Engineer: An arginine stands out among the greasy and aromatic side chains of this site on a DUF1934 family protein from Savagea. We start with the target and a 65-residue minibinder.

Target: MEQAIQLKIRSLIQHPGHEPMIEYQKVAGTLFKKARSTYIRYDDRMSGEVIQTTLKVSERELVIFRKGAVTMKLPLTIGLRRAATYSNNGMNMQLESEAERLLVRREEDQYSIDVTYHLYANEDKLGTYELALTYTEATK

Starting binder: MKYLLFPPPLRKPEPKDEKKPKKPLMKAKNDNGDIYDVYRYYEKEGGKTYPALLLKLIKKNKKKR

Folding the sequences together gives this model.
Amino acid sequence: MEQAIQLKIRSLIQHPGHEPMIEYQKVAGTLFKKARSTYIRYDDRMSGEVIQTTLKVSERELVIFRKGAVTMKLPLTIGLRRAATYSNNGMNMQLESEAERLLVRREEDQYSIDVTYHLYANEDKLGTYELALTYTEATK
Amino acid sequence: MKYLLFPPPLRKPEPKDEKKPKKPLMKAKNDNGDIYDVYRYYEKEGGKTYPALLLKLIKKNKKKR
């Protein structure tokens, strides 16, 4: 079942040799629930380009899909490096993704998702990222 | 703006950027099958340093279909 939601999003980006960068967004999105997963979709404009982002939230796993200026699939499981894909302007890279922390909380009709994850190029860490979302689900 | 991308933005080398690169992080492949080395790279803009990834062509795909 698809419903419109308002998202508050905080993104933290940490790359080696650079100070952390923090960005906040308030965007309209959609929520779609299935038996064992919840999908959240929104347009990410943090980069100055529109990047359609879909979060697939299931038990102990978060998969981040992005389409637009970059295309990526990042499966995130705590303590497990997983194959991840990245493409930009026809340049393709096979990365690894790993969640350090994944919290999904509900308090009444307010939901929050907090993930901290790493991306790796072989044995080298490219960066550490935090994504925190909150939204309110319409009550029945 | 462009520096809020992750992974960091991809760059092709400019003539004066063709220095002795150290160790590449990984390989990348374009849609034609050309192979590139990927290096950690830093750009200067407005007095600040920003992370990027530098691409250096190492093998061109000779096969035609």

Analyst: Structures and binding effects here are all predictions from modelled interfaces, not measurements. Each trial changes the binder and is compared with the reference, the best design so far.

Engineer: What happens with leucine 25 to proline, asparagine 30 to histidine and leucine 55 to glutamate?

Analyst: Computed binding goes down sharply, with no reliable pose. In the reference, Leu25 hydrogen-bonds through its backbone to target Asn122, while Asn30 and Leu55 rest against target Met91. Proline may disrupt the strand, and glutamate suits a greasy neighbor poorly, but neither is tested alone.

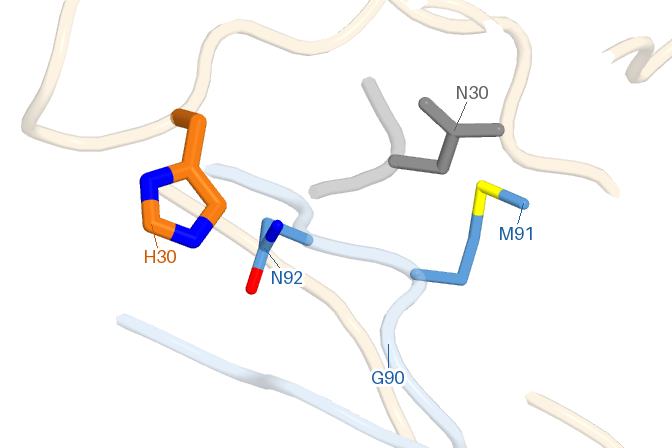
Asparagine 30 to histidine, overlaid on the earlier pose near Gly90, Met91 and Asn92, with old side chains gray, new ones orange and target residues blue. The close-ups each come from a single predicted structure, whose polar contacts are dashed; the text counts only contacts that most of the models share.

Engineer: Lysine 2 to arginine, lysine 29 to tyrosine and aspartate 31 to serine?

Analyst: That ranks lower. Position 2 still only grazes the target, and Tyr29 keeps the backbone bonds to target Asn92. Ser31 loses aspartate's hydrogen bonds to target Gly90 and Asn92, the likeliest cost.

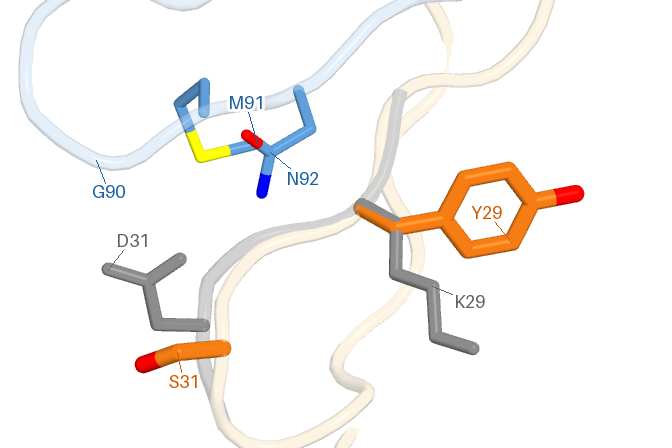
Lysine 29 to tyrosine and aspartate 31 to serine, beside target Gly90, Met91 and Asn92.

Engineer: Lysine 29 to arginine, aspartate 31 to glutamate and tyrosine 50 to valine?

Analyst: The calculation strongly disfavors it and finds no convincing placement. Glutamate's extra carbon might spoil the fit at target Gly90 and Asn92, or valine might disturb the binder's third strand.

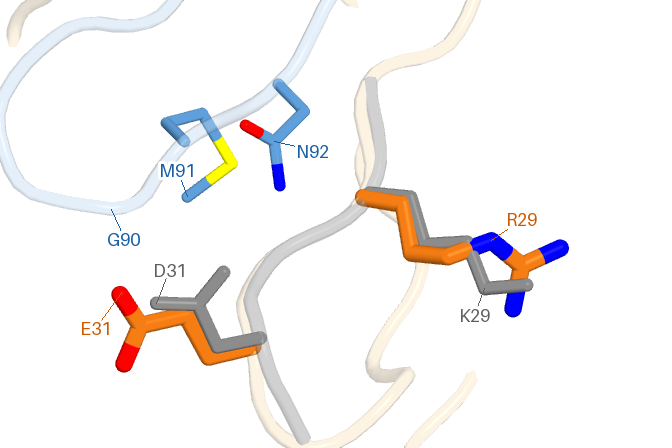
Lysine 29 to arginine and aspartate 31 to glutamate, near target Gly90, Met91 and Asn92.

Engineer: Tyrosine 3 to proline, aspartate 31 to glycine and lysine 48 to leucine?

Analyst: It scores far below the reference, with no settled pose. Tyr3 and Lys48 make little contact, so suspicion falls on glycine, which has no side chain to bond with target Asn92.

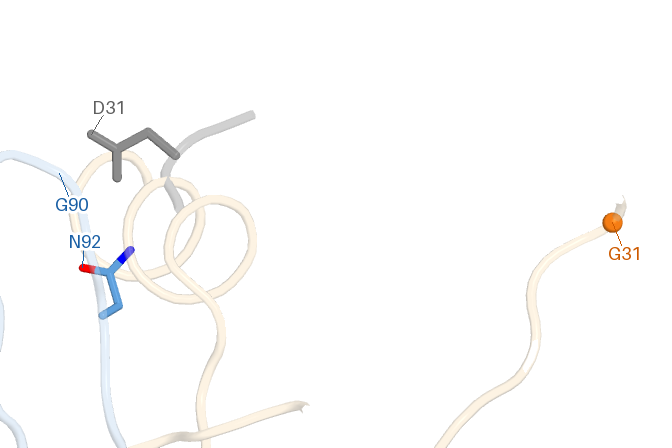
Aspartate 31 to glycine, overlaid on the earlier pose by target Gly90 and Asn92.

Engineer: Proline 7 to leucine, by itself?

Analyst: Predicted affinity increases, and this becomes the reference. The loop residue still lies against target Tyr86 and Leu126, but trades target Leu119 for Leu95. Leucine probably fills this hydrophobic patch better, though neighboring Phe6 also rearranges.

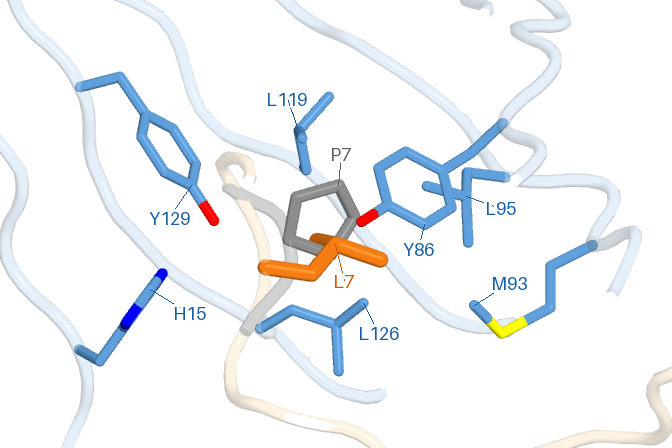
Proline 7 to leucine, among target Tyr86, Leu95, Leu119 and Leu126.

Engineer: Lysine 29 to valine?

Analyst: Computed binding holds level, so the reference stays. Both residues bond to target Asn92 through the backbone, which suggests the side chain matters little.

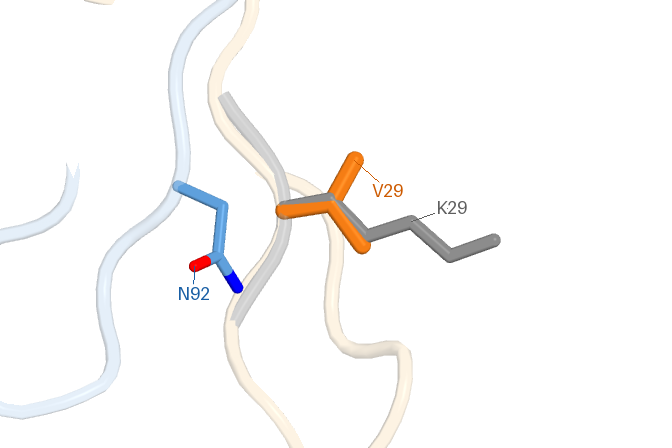
Lysine 29 to valine, beside target Asn92.

Engineer: Leucine 7 to aspartate, leucine 25 to tyrosine and alanine 28 to asparagine?

Analyst: This ranks far lower and yields no trustworthy pose. Aspartate would put charge into Leu7's hydrophobic patch, and asparagine could crowd target Met91 and Met93, where Ala28 sits. Tyr25 may contribute too.

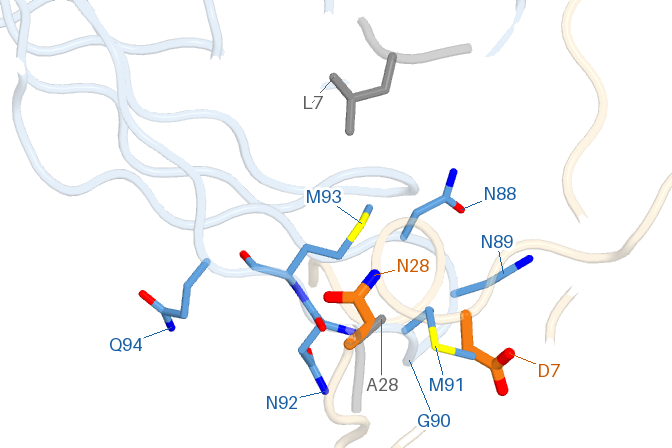
Leucine 7 to aspartate and alanine 28 to asparagine, overlaid on the earlier pose near target Asn88 through Gln94.

Engineer: Tyrosine 3 to histidine, arginine 40 to valine and tyrosine 50 to phenylalanine?

Analyst: Predicted affinity decreases steeply, and the placement is uncertain. Valine cannot make Arg40's hydrogen bond to the backbone of target Lys125. Tyr50 leans on target His18 and Tyr3 has no steady partner, so the contacts hardly explain so large a drop.

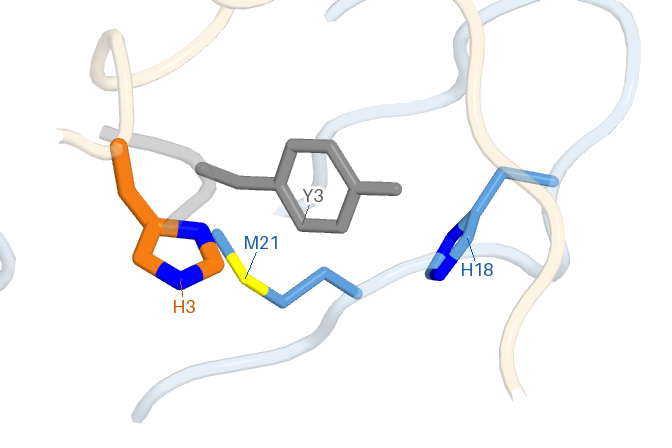
Tyrosine 3 to histidine, overlaid on the earlier pose near target His18 and Met21.

Engineer: Leucine 5 to glycine, phenylalanine 6 to serine and lysine 23 to arginine?

Analyst: The calculation favors it, and all three are carried forward. Ser6 gives up phenylalanine's packing on target Met46, Arg66 and Met72, but gains a backbone bond to target His15. Leu4 takes over Leu5's backbone bond to target Tyr86, suggesting the loop resettles. Arg23 adds a salt bridge to target Asp124. The credit cannot be divided.

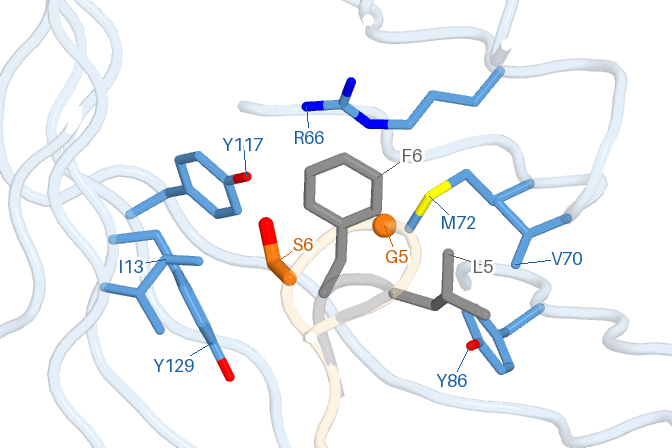
Phenylalanine 6 to serine and leucine 5 to glycine, near target Arg66, Met72, Tyr86 and Tyr129.

Engineer: Serine 6 to glutamate, leucine 10 to glutamine and aspartate 31 to asparagine?

Analyst: It ranks about the same, and the reference stands. Glu6 forms a salt bridge with target Arg66 and a hydrogen bond with target Tyr117, while Gln10 and Asn31 keep their predecessors' partners. The extra contacts bring no net gain, perhaps because burying a charge has a cost.

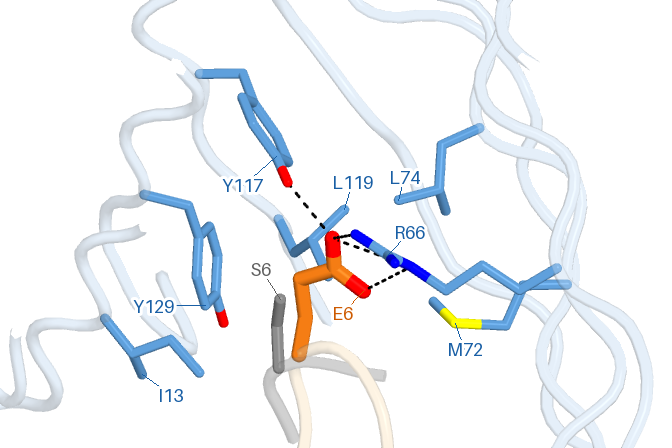
Serine 6 to glutamate, among target Arg66, Met72, Tyr117 and Tyr129.

Engineer: Serine 6 to glutamate with leucine 4 to isoleucine and asparagine 30 to aspartate?

Analyst: Predicted affinity is essentially unchanged, so nothing is kept. Glu6 makes the same bonds, Ile4 adds contact with target Ala69, and Asp30 stays against target Met91.

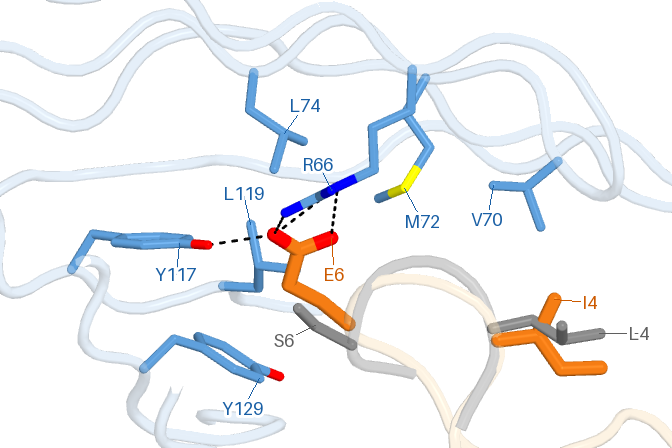
Serine 6 to glutamate and leucine 4 to isoleucine, near target Arg66, Val70 and Tyr117.

Engineer: Serine 6 to glutamate, aspartate 31 to asparagine and tyrosine 42 to glutamate?

Analyst: Computed binding goes up, giving a new reference. Glu6 pairs with target Arg66, Asn31 preserves aspartate's bonds, and Glu42 adds a hydrogen bond to target His18, which tyrosine only leaned on. The first two changes gave no gain alongside Gln10, so Glu42, retaining Leu10, or both may make the difference.

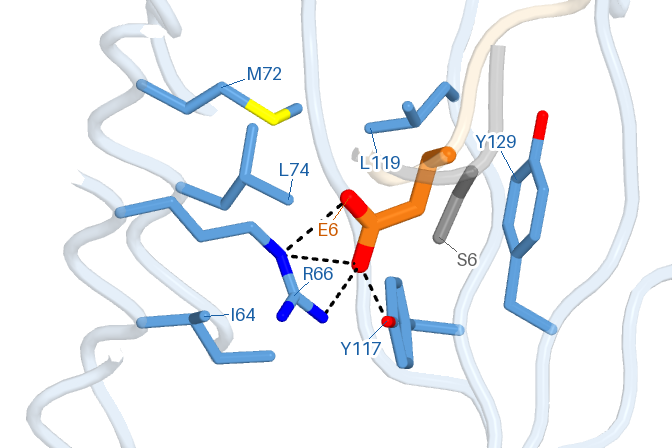
Serine 6 to glutamate, with target Arg66, Leu74, Tyr117 and Tyr129.

Engineer: Leucine 4 to isoleucine, leucine 10 to glutamine and lysine 29 to valine?

Analyst: It scores level with the reference and is not kept. Ile4 and Val29 retain their backbone bonds. Gln10 exchanges packing on target Met93 for hydrogen bonds to target Asn88, plausibly an even trade.

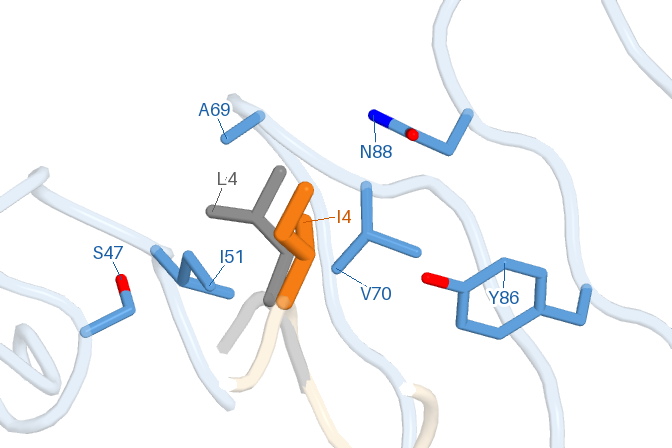
Leucine 4 to isoleucine, near target Ala69, Val70, Tyr86 and Asn88.

Engineer: Proline 8 to histidine, lysine 29 to asparagine and asparagine 31 to serine?

Analyst: That is heavily disfavored by the calculation. Asn29 keeps its backbone bonds, but His8 leaves proline's place against target His15, and Ser31 loses the bonds to target Gly90 and Asn92. Two anchors seem to loosen together.

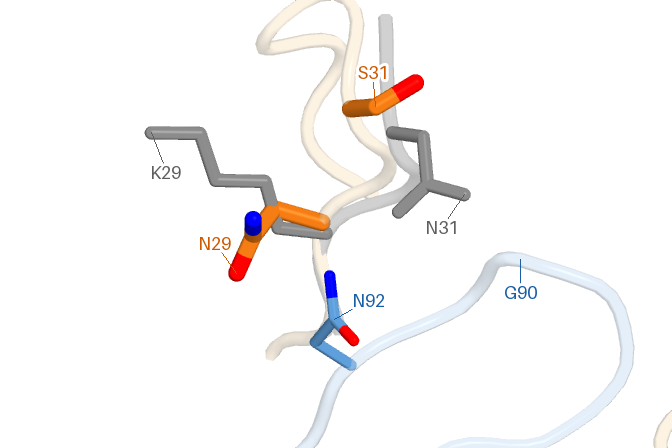
Lysine 29 to asparagine and asparagine 31 to serine, beside target Gly90 and Asn92.

Engineer: Leucine 4 to methionine, leucine 10 to serine and lysine 29 to proline?

Analyst: The ranking barely moves, and the reference remains. Met4 loses the bond to target Tyr86, but the backbones of Glu6 and Leu7 pick it up. Ser10 swaps packing for bonds to target Asn89, and even Pro29 keeps a backbone bond to target Asn92.

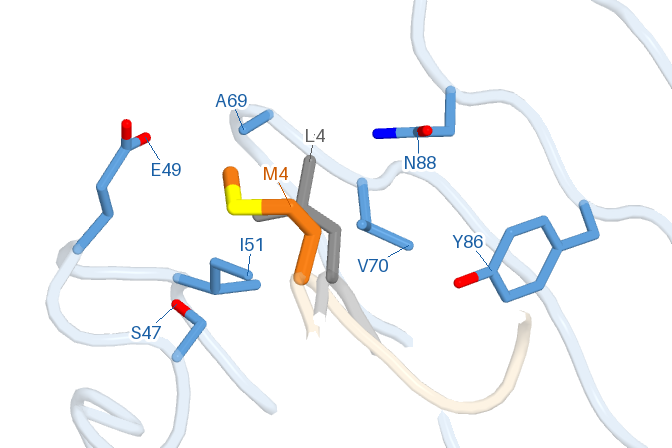
Leucine 4 to methionine, near target Ile51, Ala69, Val70 and Tyr86.

Engineer: Tyrosine 3 to threonine, asparagine 31 to histidine and valine 38 to phenylalanine?

Analyst: Predicted affinity decreases. Thr3 loses target Met21, and His31 loses the bond to target Asn92. Phe38 reaches target Met91 and Met93, but Leu10 and Leu55 lose touch with that Met91, possibly displaced by the ring.

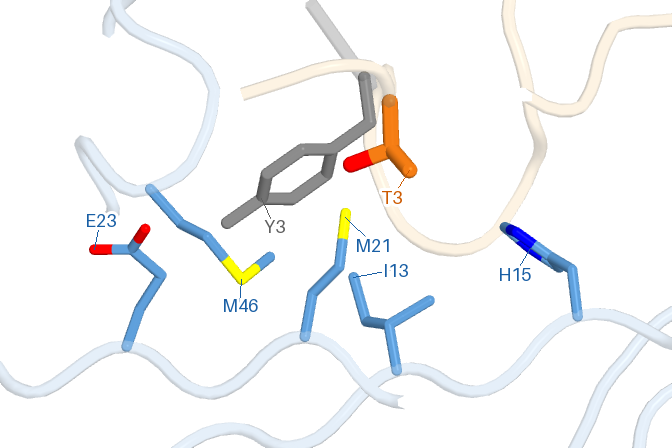
Tyrosine 3 to threonine, near target Ile13, His15 and Met21.

Engineer: Leucine 25 to isoleucine, alanine 28 to glutamine and leucine 55 to methionine?

Analyst: It scores far below the reference. Ile25 and Met55 keep their predecessors' contacts. Gln28 puts a larger, polar group against target Met91 and Met93, while Lys29 loses one bond to target Asn92. Crowding is plausible, though unproven.

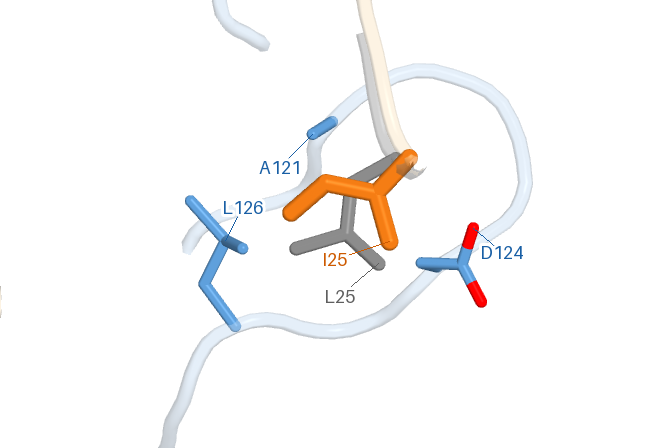
Leucine 25 to isoleucine, by target Ala121, Asp124 and Leu126.

Engineer: Proline 8 to glutamine, alone?

Analyst: Computed binding goes down. Gln8 still touches target His15 and even adds a hydrogen bond, so proline's value may lie in stiffening the loop.

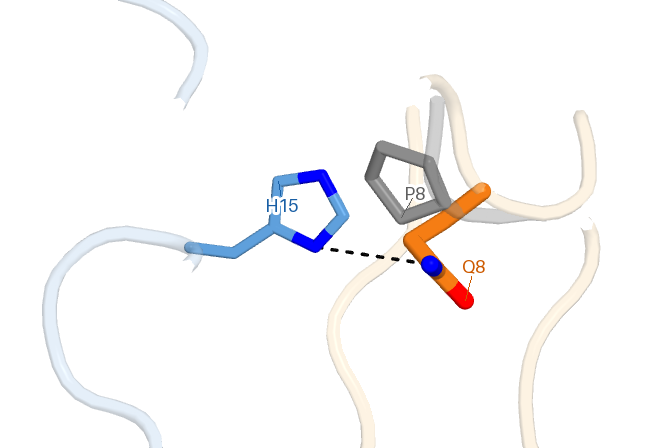
Proline 8 to glutamine, beside target His15.

Engineer: Leucine 10 to glutamine, leucine 25 to isoleucine and proline 51 to glycine?

Analyst: This ranks lower. Gln10 again bonds to target Asn88, and Ile25 retains leucine's partners. Gly51 gives up proline's packing on target His15 and His18, a likely cost.

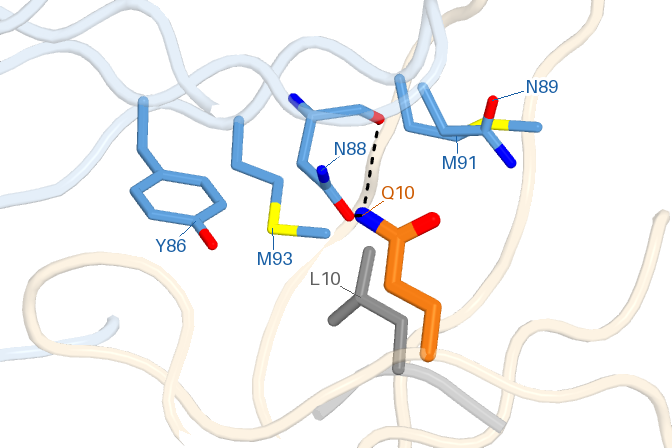
Leucine 10 to glutamine, near target Asn88, Met91 and Met93.

Engineer: Which design comes out best overall?

Analyst: The one carrying Gly5, Glu6, Leu7, Arg23, Asn31 and Glu42. It ranks far higher than the start, with a confidently predicted interface.

Final binder: MKYLGELPPLRKPEPKDEKKPKRPLMKAKNNNGDIYDVYRYEEKEGGKTYPALLLKLIKKNKKKR

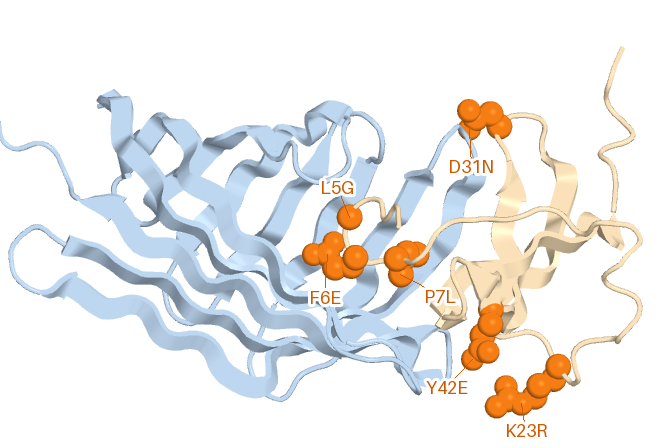
The final complex, target pale blue and binder pale orange, with side chains that differ from the start as orange spheres.

Engineer: So what does this target want?

Analyst: The predictions favor leucine at binder position 7, against target Tyr86 and Leu95, and proline at 8, against target His15. Those have single-change support. Grouped changes point to a small residue at 28 beside the target's methionines, aspartate or asparagine at 31 for target Gly90 and Asn92, and keeping Arg40 and Pro51. The best design also matches Glu6 with target Arg66, Arg23 with target Asp124, and Glu42 with target His18, though none is tested alone.

Binder positions 4, 10 and 29 tolerate variety, with 29 holding on mainly through its backbone. The calculations argue against charge at 7, bulk at 28, losing the Asn92 bond at 31, and assuming that more contacts mean higher predicted affinity.